# Substitutions in a minibinder against a CASTOR ACT domain-containing protein

The target is a CASTOR ACT domain-containing protein.

Target sequence: MELKKLNLDLTVCKVANIQAIDLTKDFYFIGKTDEEISLVCKTEDTPSETTEREDGWRGFRIQGVLDFSLIGILSKISGILADHKIGIFAVSTFNTDYILVKSENFDRAMDVLSKEGYTVL

Starting binder sequence: SPKRSIVIRIRRPDGRLLFSIGGSGAAVAAAEPESAEEFRAKVDDIIQVLRNYGEDDAADELERFVARLPPQPYRLAKWLRLN

The two are predicted to dock like this:
Amino acid sequence: MELKKLNLDLTVCKVANIQAIDLTKDFYFIGKTDEEISLVCKTEDTPSETTEREDGWRGFRIQGVLDFSLIGILSKISGILADHKIGIFAVSTFNTDYILVKSENFDRAMDVLSKEGYTVL
Amino acid sequence: SPKRSIVIRIRRPDGRLLFSIGGSGAAVAAAEPESAEEFRAKVDDIIQVLRNYGEDDAADELERFVARLPPQPYRLAKWLRLN
């Protein structure tokens, strides 16, 4: 099973309104609920006006597209990371799951997953 | 400080919201409808992810709701920040 490193410095933040987000950027996730507008983006793309901001995230995605073989993979990966006290931020897309960790944990996360038999690209 | 965020949305294939944790309204992008079997397997996976991080109340809520659903290819979205 292959994991693809994103090679991005990411920020998790909140904005007061959707217009603060530049949708022309090439990488982001937006979580909008009745309680918040949350944004995951490259740190260099962070809106100038955020209500909360947390830099220092890095991430990877599960390789494998629209395939039943992905069943149980997120829970297995998250179990390994939880056992090593590594928190996660998990987001689904149409194709796969993206997993973010705090930058200080990223190399350790890649190391423990590689030792569990995942191919880290 | 360690923040948590648990947003889970289940929708019918036509887009009608059936279940949410983390408020209501528009959610992160969801996959196209899957088979009833694929939907259930993905929900069970999320339930286990929540339990792996000690989020048992959210896991129980999701589990109870899904137990009452007819077998259909519902849409599932998640946005999970877990410590």

Every structure and effect described here comes from computational prediction rather than measurement.

## Step 1: G22N, A41M and V49S

Binder G22, in a loop, only grazes target T33. In the binder's first helix, A41 rests on target I71, and V49 on target L74, S75 and S78.

The predicted effect is strongly negative, so the starting design remains the running best. The variant has no reliable placement on the target. Serine may be too small and polar to cover what valine did, though any of the substitutions could be responsible.

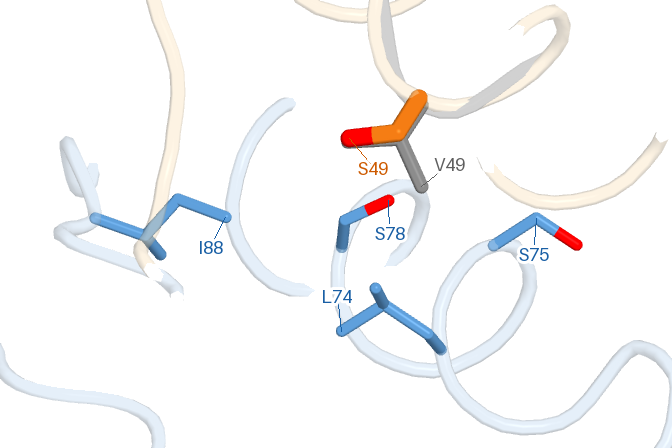
V49S laid onto the earlier design's pose, with the old side chain gray, the new one orange, and target L74, S75, S78 and I88 blue. Each close-up shows one of several predicted models, with close polar atoms joined by dashes; the text counts only contacts that most of the models share.

## Step 2: S24D, W79F and R81P

Binder loop residue S24 hydrogen-bonds to target D34. On the binder's third strand, W79 spreads over target F29, I30, G31, S38, V40, F89 and V91, while R81 forms a salt bridge with target E54 and lies against W57 and F89.

The running best stands, as the predicted effect is large and negative, with no dependable complex. Proline lacks arginine's charge and tends to disrupt strands, and an aspartate could repel target D34.

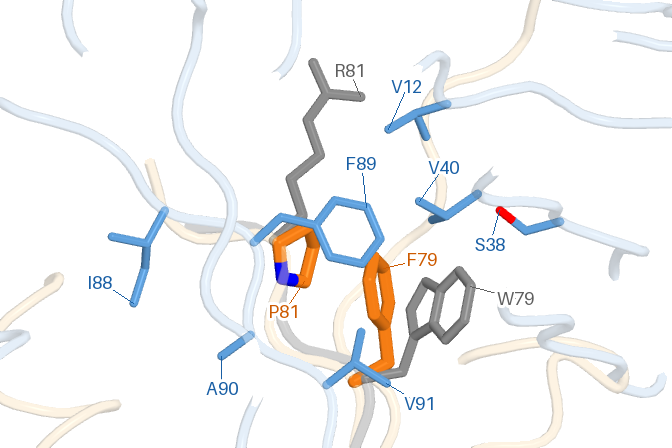
W79F and R81P on the earlier pose, near target S38, V40, F89 and V91.

## Step 3: Y53M, L80I and R81W

Binder Y53, on the first helix, sits against target S78, A82, G87 and I88 and hydrogen-bonds to the I86 backbone. Binder L80 pairs backbone to backbone with target A90, and binder R81 meets target E54, W57 and F89.

These substitutions have a sharply negative predicted effect and are dropped. The binder's position becomes uncertain, plausibly because methionine has no hydroxyl to offer and tryptophan cannot form a salt bridge.

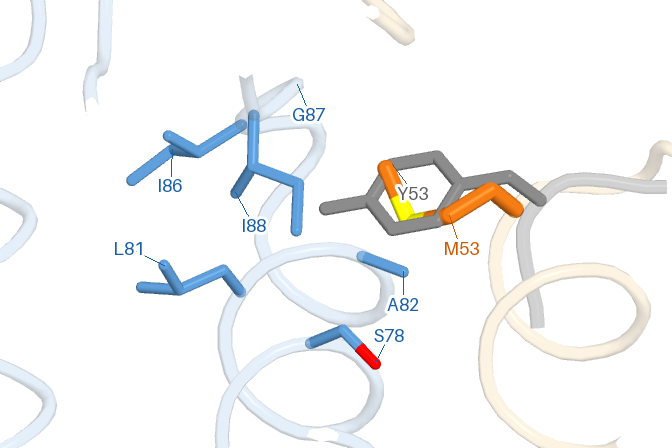
Y53M beside target S78, A82, I86 and I88.

## Step 4: E32P, W79Q and L80V

Binder E32 touches target F94 from a loop. On the third strand, binder W79 covers its broad patch around target F29 and F89, and binder L80 pairs with target A90.

The predicted effect is positive, and this variant becomes the running best. Binder P32 and V80 keep their predecessors' contacts, Q79 reaches only target F89 and V91, and binder Y53 loses target G87. A shrinking footprint does not explain the gain. Perhaps proline steadies the loop, or valine, which branches close to the backbone, favors the strand's extended shape.

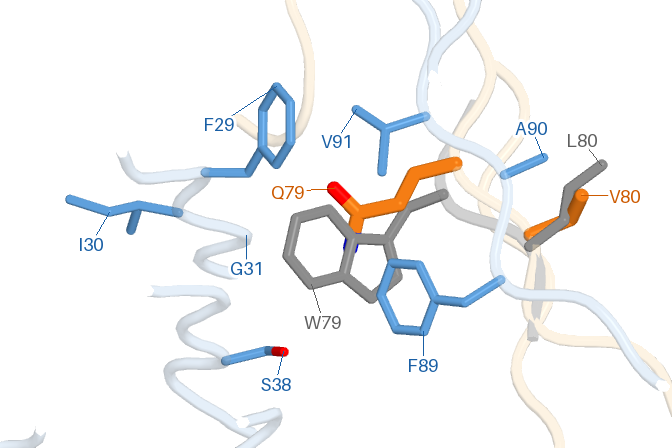
W79Q and L80V with target F29, F89, A90 and V91.

## Step 5: Y53Q and V80Y

Binder Y53 now contacts target S78, A82 and I88 and still bonds to the I86 backbone. Binder V80 holds the strand pairing with target A90.

A strongly negative predicted effect leaves the running best unchanged, and no trustworthy arrangement emerges. Glutamine can hydrogen-bond but lacks tyrosine's flat packing surface, while a ring at position 80 may crowd the paired strands.

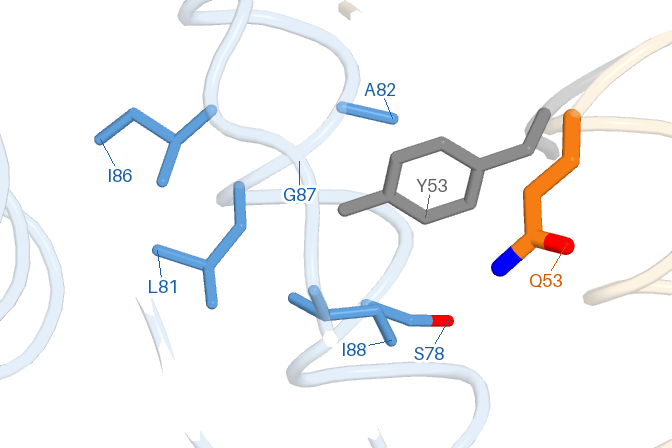
Y53Q on the earlier pose, among target S78, A82, I86 and I88.

## Step 6: K78V

On the third strand, binder K78 touches target L74, forms a salt bridge with D97, and hydrogen-bonds to S92, partly through backbone pairing.

This lone substitution has a positive predicted effect and joins the running best. Binder V78 retains only the backbone bond to target S92, so that salt bridge is dispensable here. Valine's preference for strands may outweigh it, since fixing a flexible lysine in place and stripping away its water both carry a cost.

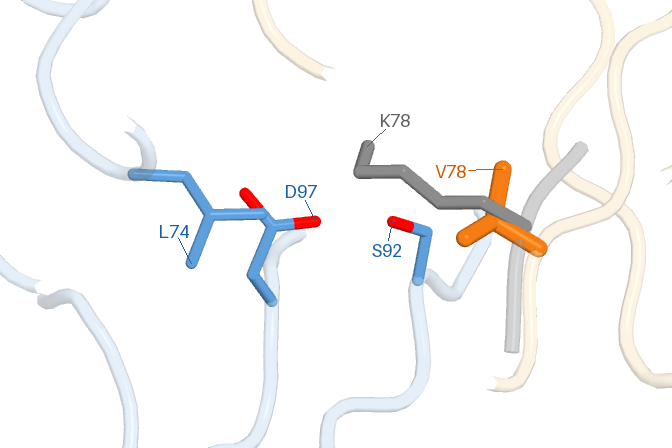
K78V near target L74, S92 and D97.

## Step 7: K3Y, A31G and A41S

From the binder's loops, K3 forms salt bridges with target E52 and E54, and A31 leans on target F94. Binder A41 meets target I71.

The predicted effect is heavily negative, and nothing is kept. Binder Y3 touches target E54 but makes neither bridge, G31 hardly reaches target F94, and S41 still meets target I71. Binder Y53 also loses a hydrogen bond it had acquired to the target A82 backbone. Removing a positive charge beside acidic residues is a likely cause, though it is not isolated.

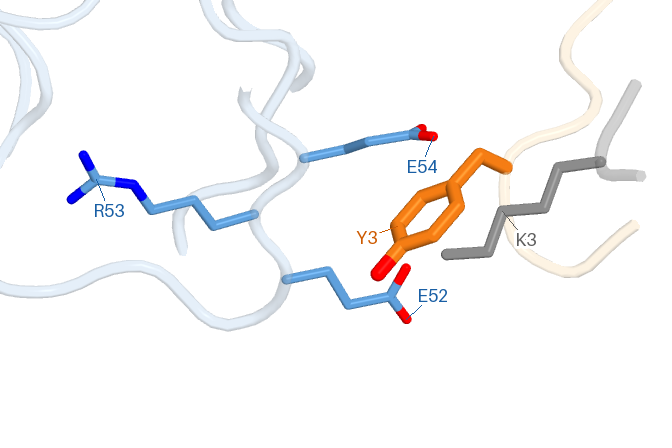
K3Y facing target E52, R53 and E54.

## Step 8: S35P

Binder S35 lies in a loop, with no consistent target contact.

The predicted effect is essentially neutral, so the running best keeps serine. Proline makes no lasting contact either, and binder A31 slips off target F94. That contact therefore seems to matter little, which weakens it as an explanation for step 7.

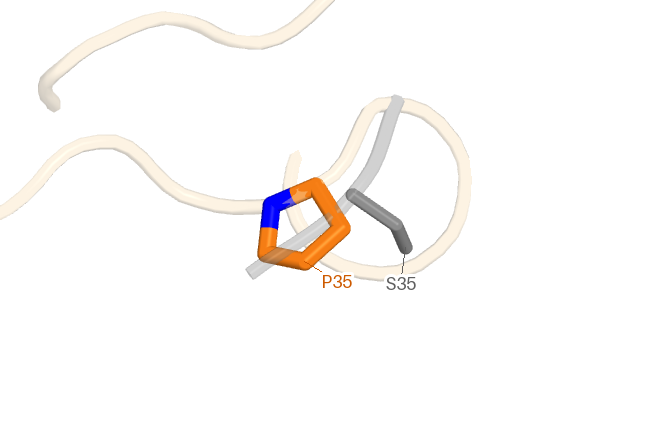
S35P, with no target residue close enough to draw.

## Step 9: R12K, S24K and E38Q

Neither binder R12, in a loop, nor E38, in the first helix, steadily touches the target. Binder S24 has a backbone hydrogen bond to target D34.

Together they give a positive predicted effect, and all are carried forward. Binder K12 remains uninvolved, K24 adds backbone pairing with target D34, and Q38 settles against target F68. Either new contact could help. Lysine may also suit the acidic neighborhood of target D34, although no salt bridge appears.

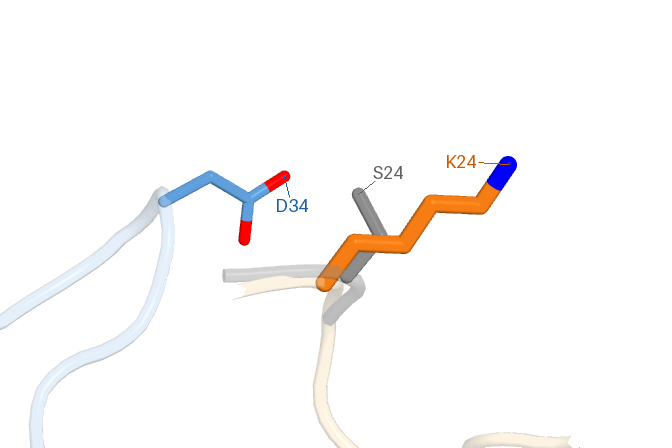
S24K next to target D34.

## Step 10: A26Y and N52H

Binder A26, in a loop, brushes target K32. On the first helix, binder N52 hydrogen-bonds to target S78 and the S75 backbone, and rests on G79.

Here the predicted effect is negative, and the pair is discarded. Binder Y26 gains backbone pairing with target K32. Binder H52 trades the bond to target S78 for another to S75. Nearby, binder D45 gains contact with target L74, while binder Q48 loses target S75. The larger histidine may shift how the helices meet, offsetting the added contacts.

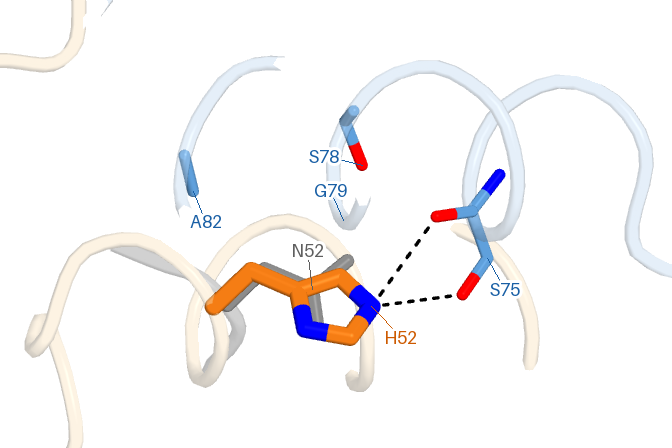
N52H against target S75, S78, G79 and A82.

## Step 11: Y53L and L82F

Binder Y53 nestles among target S78, A82 and I88, bonding to the backbones of A82 and I86. Binder L82, on the third strand, both pairs with and presses against target I88.

The running best is retained after a strongly negative predicted effect, with no convincing docking. Leucine cannot supply tyrosine's side-chain hydrogen bonds, and phenylalanine may be too bulky at 82. Methionine, glutamine and leucine at 53 all accompany large losses, suggesting a role for the ring and hydroxyl, though none is tested alone.

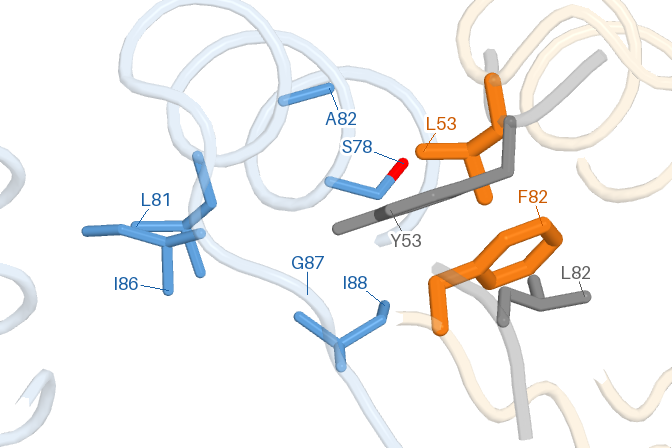
Y53L and L82F around target S78, A82, I86 and I88.

## Step 12: G22K and P32I

Both binder loop residues make only glancing contact, G22 with target T33 and P32 with target F94.

The predicted effect is negative by a wide margin, and the variant, which cannot be placed reliably, is set aside. Such faint contacts do not account for this. Loop shape might, because glycine permits unusual backbone angles and proline restricts movement.

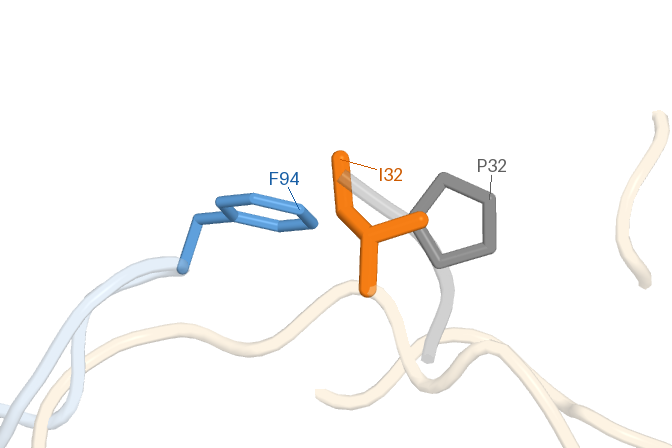
P32I on the earlier pose, beside target F94.

## Step 13: R81L

Binder R81 pairs its charge with target E54 and lies along the rings of target W57 and F89.

By itself, this substitution has a strongly negative predicted effect, so arginine stays. No credible complex is modelled. Leucine is hydrophobic but shorter and uncharged, suggesting that this site rewards arginine's combination of reach, charge and a flat group suited to aromatic neighbors. The loss of R81 could also explain steps 2 and 3.

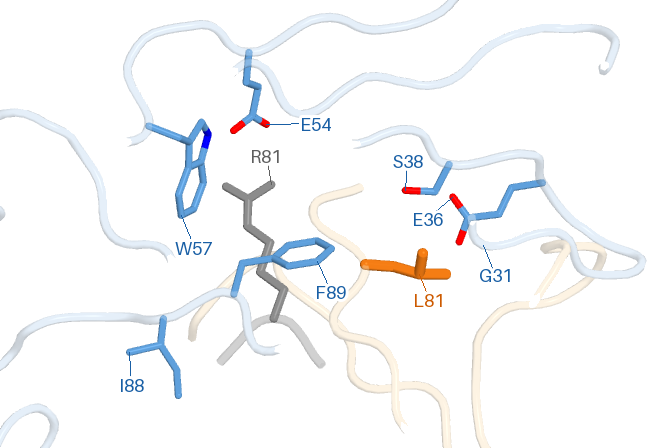
R81L on the earlier pose, near target E54, W57 and F89.

## Step 14: R9H, A41F and V80W

Binder R9, on the first strand, skims target T33, and binder A41 touches target I71. Binder V80 has both backbone pairing and packing with target A90.

With a large negative predicted effect, this set is not adopted. Binder H9 has no stable contact, F41 reaches target F68 as well as I71, and W80 keeps target A90. Binder Q79 gains a hydrogen bond to target S38, but binder K3 loses its bridge to target E54, and Y53 its bond to target A82. The bulky rings may nudge the binder away from these interactions.

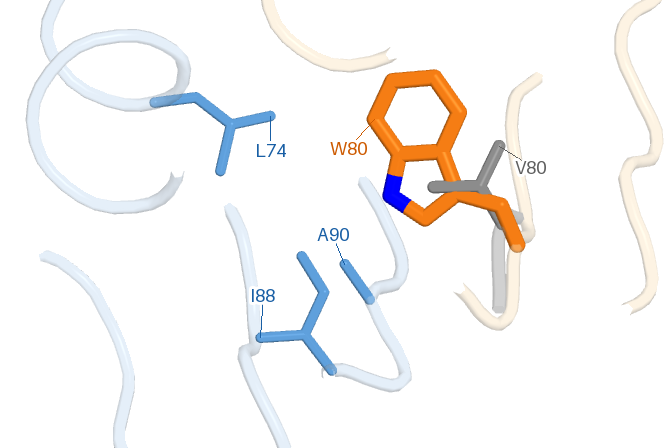
V80W among target L74, I88 and A90.

## Step 15: G22L, K24T and Q79L

Binder G22 lies just within reach of target T33, and K24 bonds through its backbone to target D34. Binder Q79 now touches only target V91.

The predicted effect is steeply negative, leaving the complex unresolved and the running best intact. Asparagine, lysine and leucine at 22 all coincide with this result, which points toward a need for glycine without clearing the accompanying substitutions.

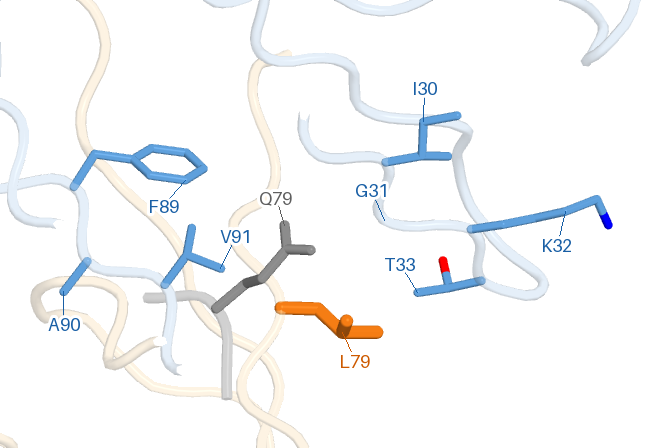
Q79L on the earlier pose, near target G31, F89 and V91.

## Step 16: E34R and Q79I

Binder E34 occupies a loop with no regular target partner, while binder Q79 rests against target V91.

A positive predicted effect makes this the running best. Binder R34 lightly touches target T93 and F94, and I79 packs against target F89 and V91. Isoleucine is hydrophobic and favors strands, so it plausibly fits this patch, but the charge reversal at 34 may contribute too.

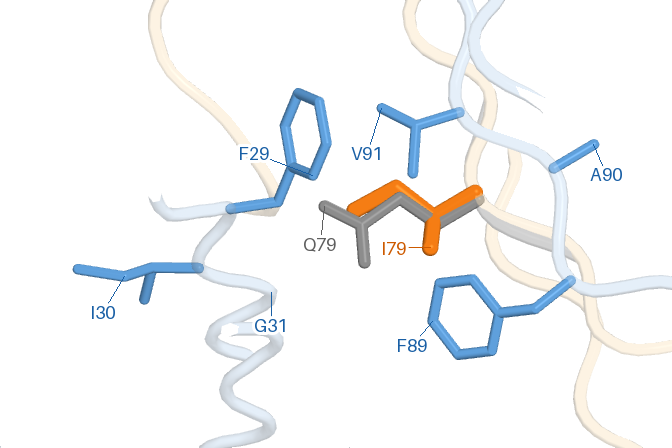
Q79I with target F29, F89, A90 and V91.

## The final design

The overall best comes from step 16 and carries R12K, S24K, E32P, E34R, E38Q, K78V, W79I and L80V. Relative to the start, their combined predicted effect is strongly positive, and the interface is modelled with confidence.

Final binder sequence: SPKRSIVIRIRKPDGRLLFSIGGKGAAVAAAPPRSAEQFRAKVDDIIQVLRNYGEDDAADELERFVARLPPQPYRLAVIVRLN

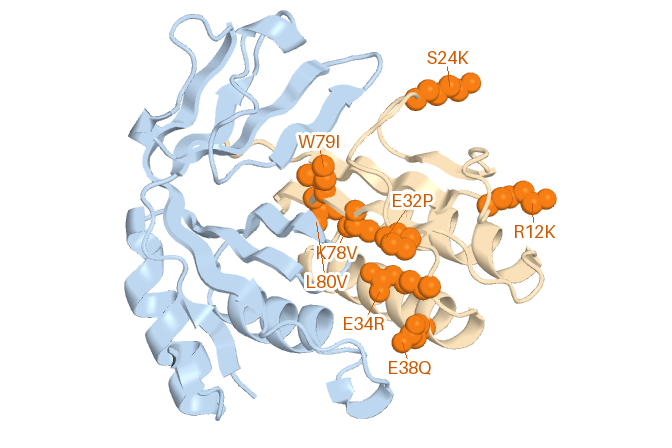
The final complex, with the target pale blue, the binder pale orange, and side chains that differ from the start as orange spheres.

## What this target wants from a binder

The predictions favor a binder strand whose positions 78, 80 and 82 pair with the backbones of target S92, A90 and I88. Compact, branched hydrophobic residues suit it: valine at 78 has direct support, while I79 and V80 arrive alongside other substitutions. Arginine at 81, facing target E54, W57 and F89, is the clearest side-chain requirement.

On the binder's first helix, the favored pattern is hydrophobic V49 against target L74, hydrogen-bonding D45 and N52 around target S75 and S78, and Y53 reaching the backbones of target A82 and I86. Positive binder residues complement the target's acids, with K3 bridging to target E52 and E54, K42 bridging to target D97, and K24 lying beside target D34.

The predictions argue against replacing binder R81. With less certainty, because the substitutions come in groups, they also disfavor replacing binder G22, Y53 or K3 and putting large aromatic rings at 80. Extra contacts alone are a poor guide to predicted binding, which here seems to depend more on keeping these anchors and a backbone shaped to present them.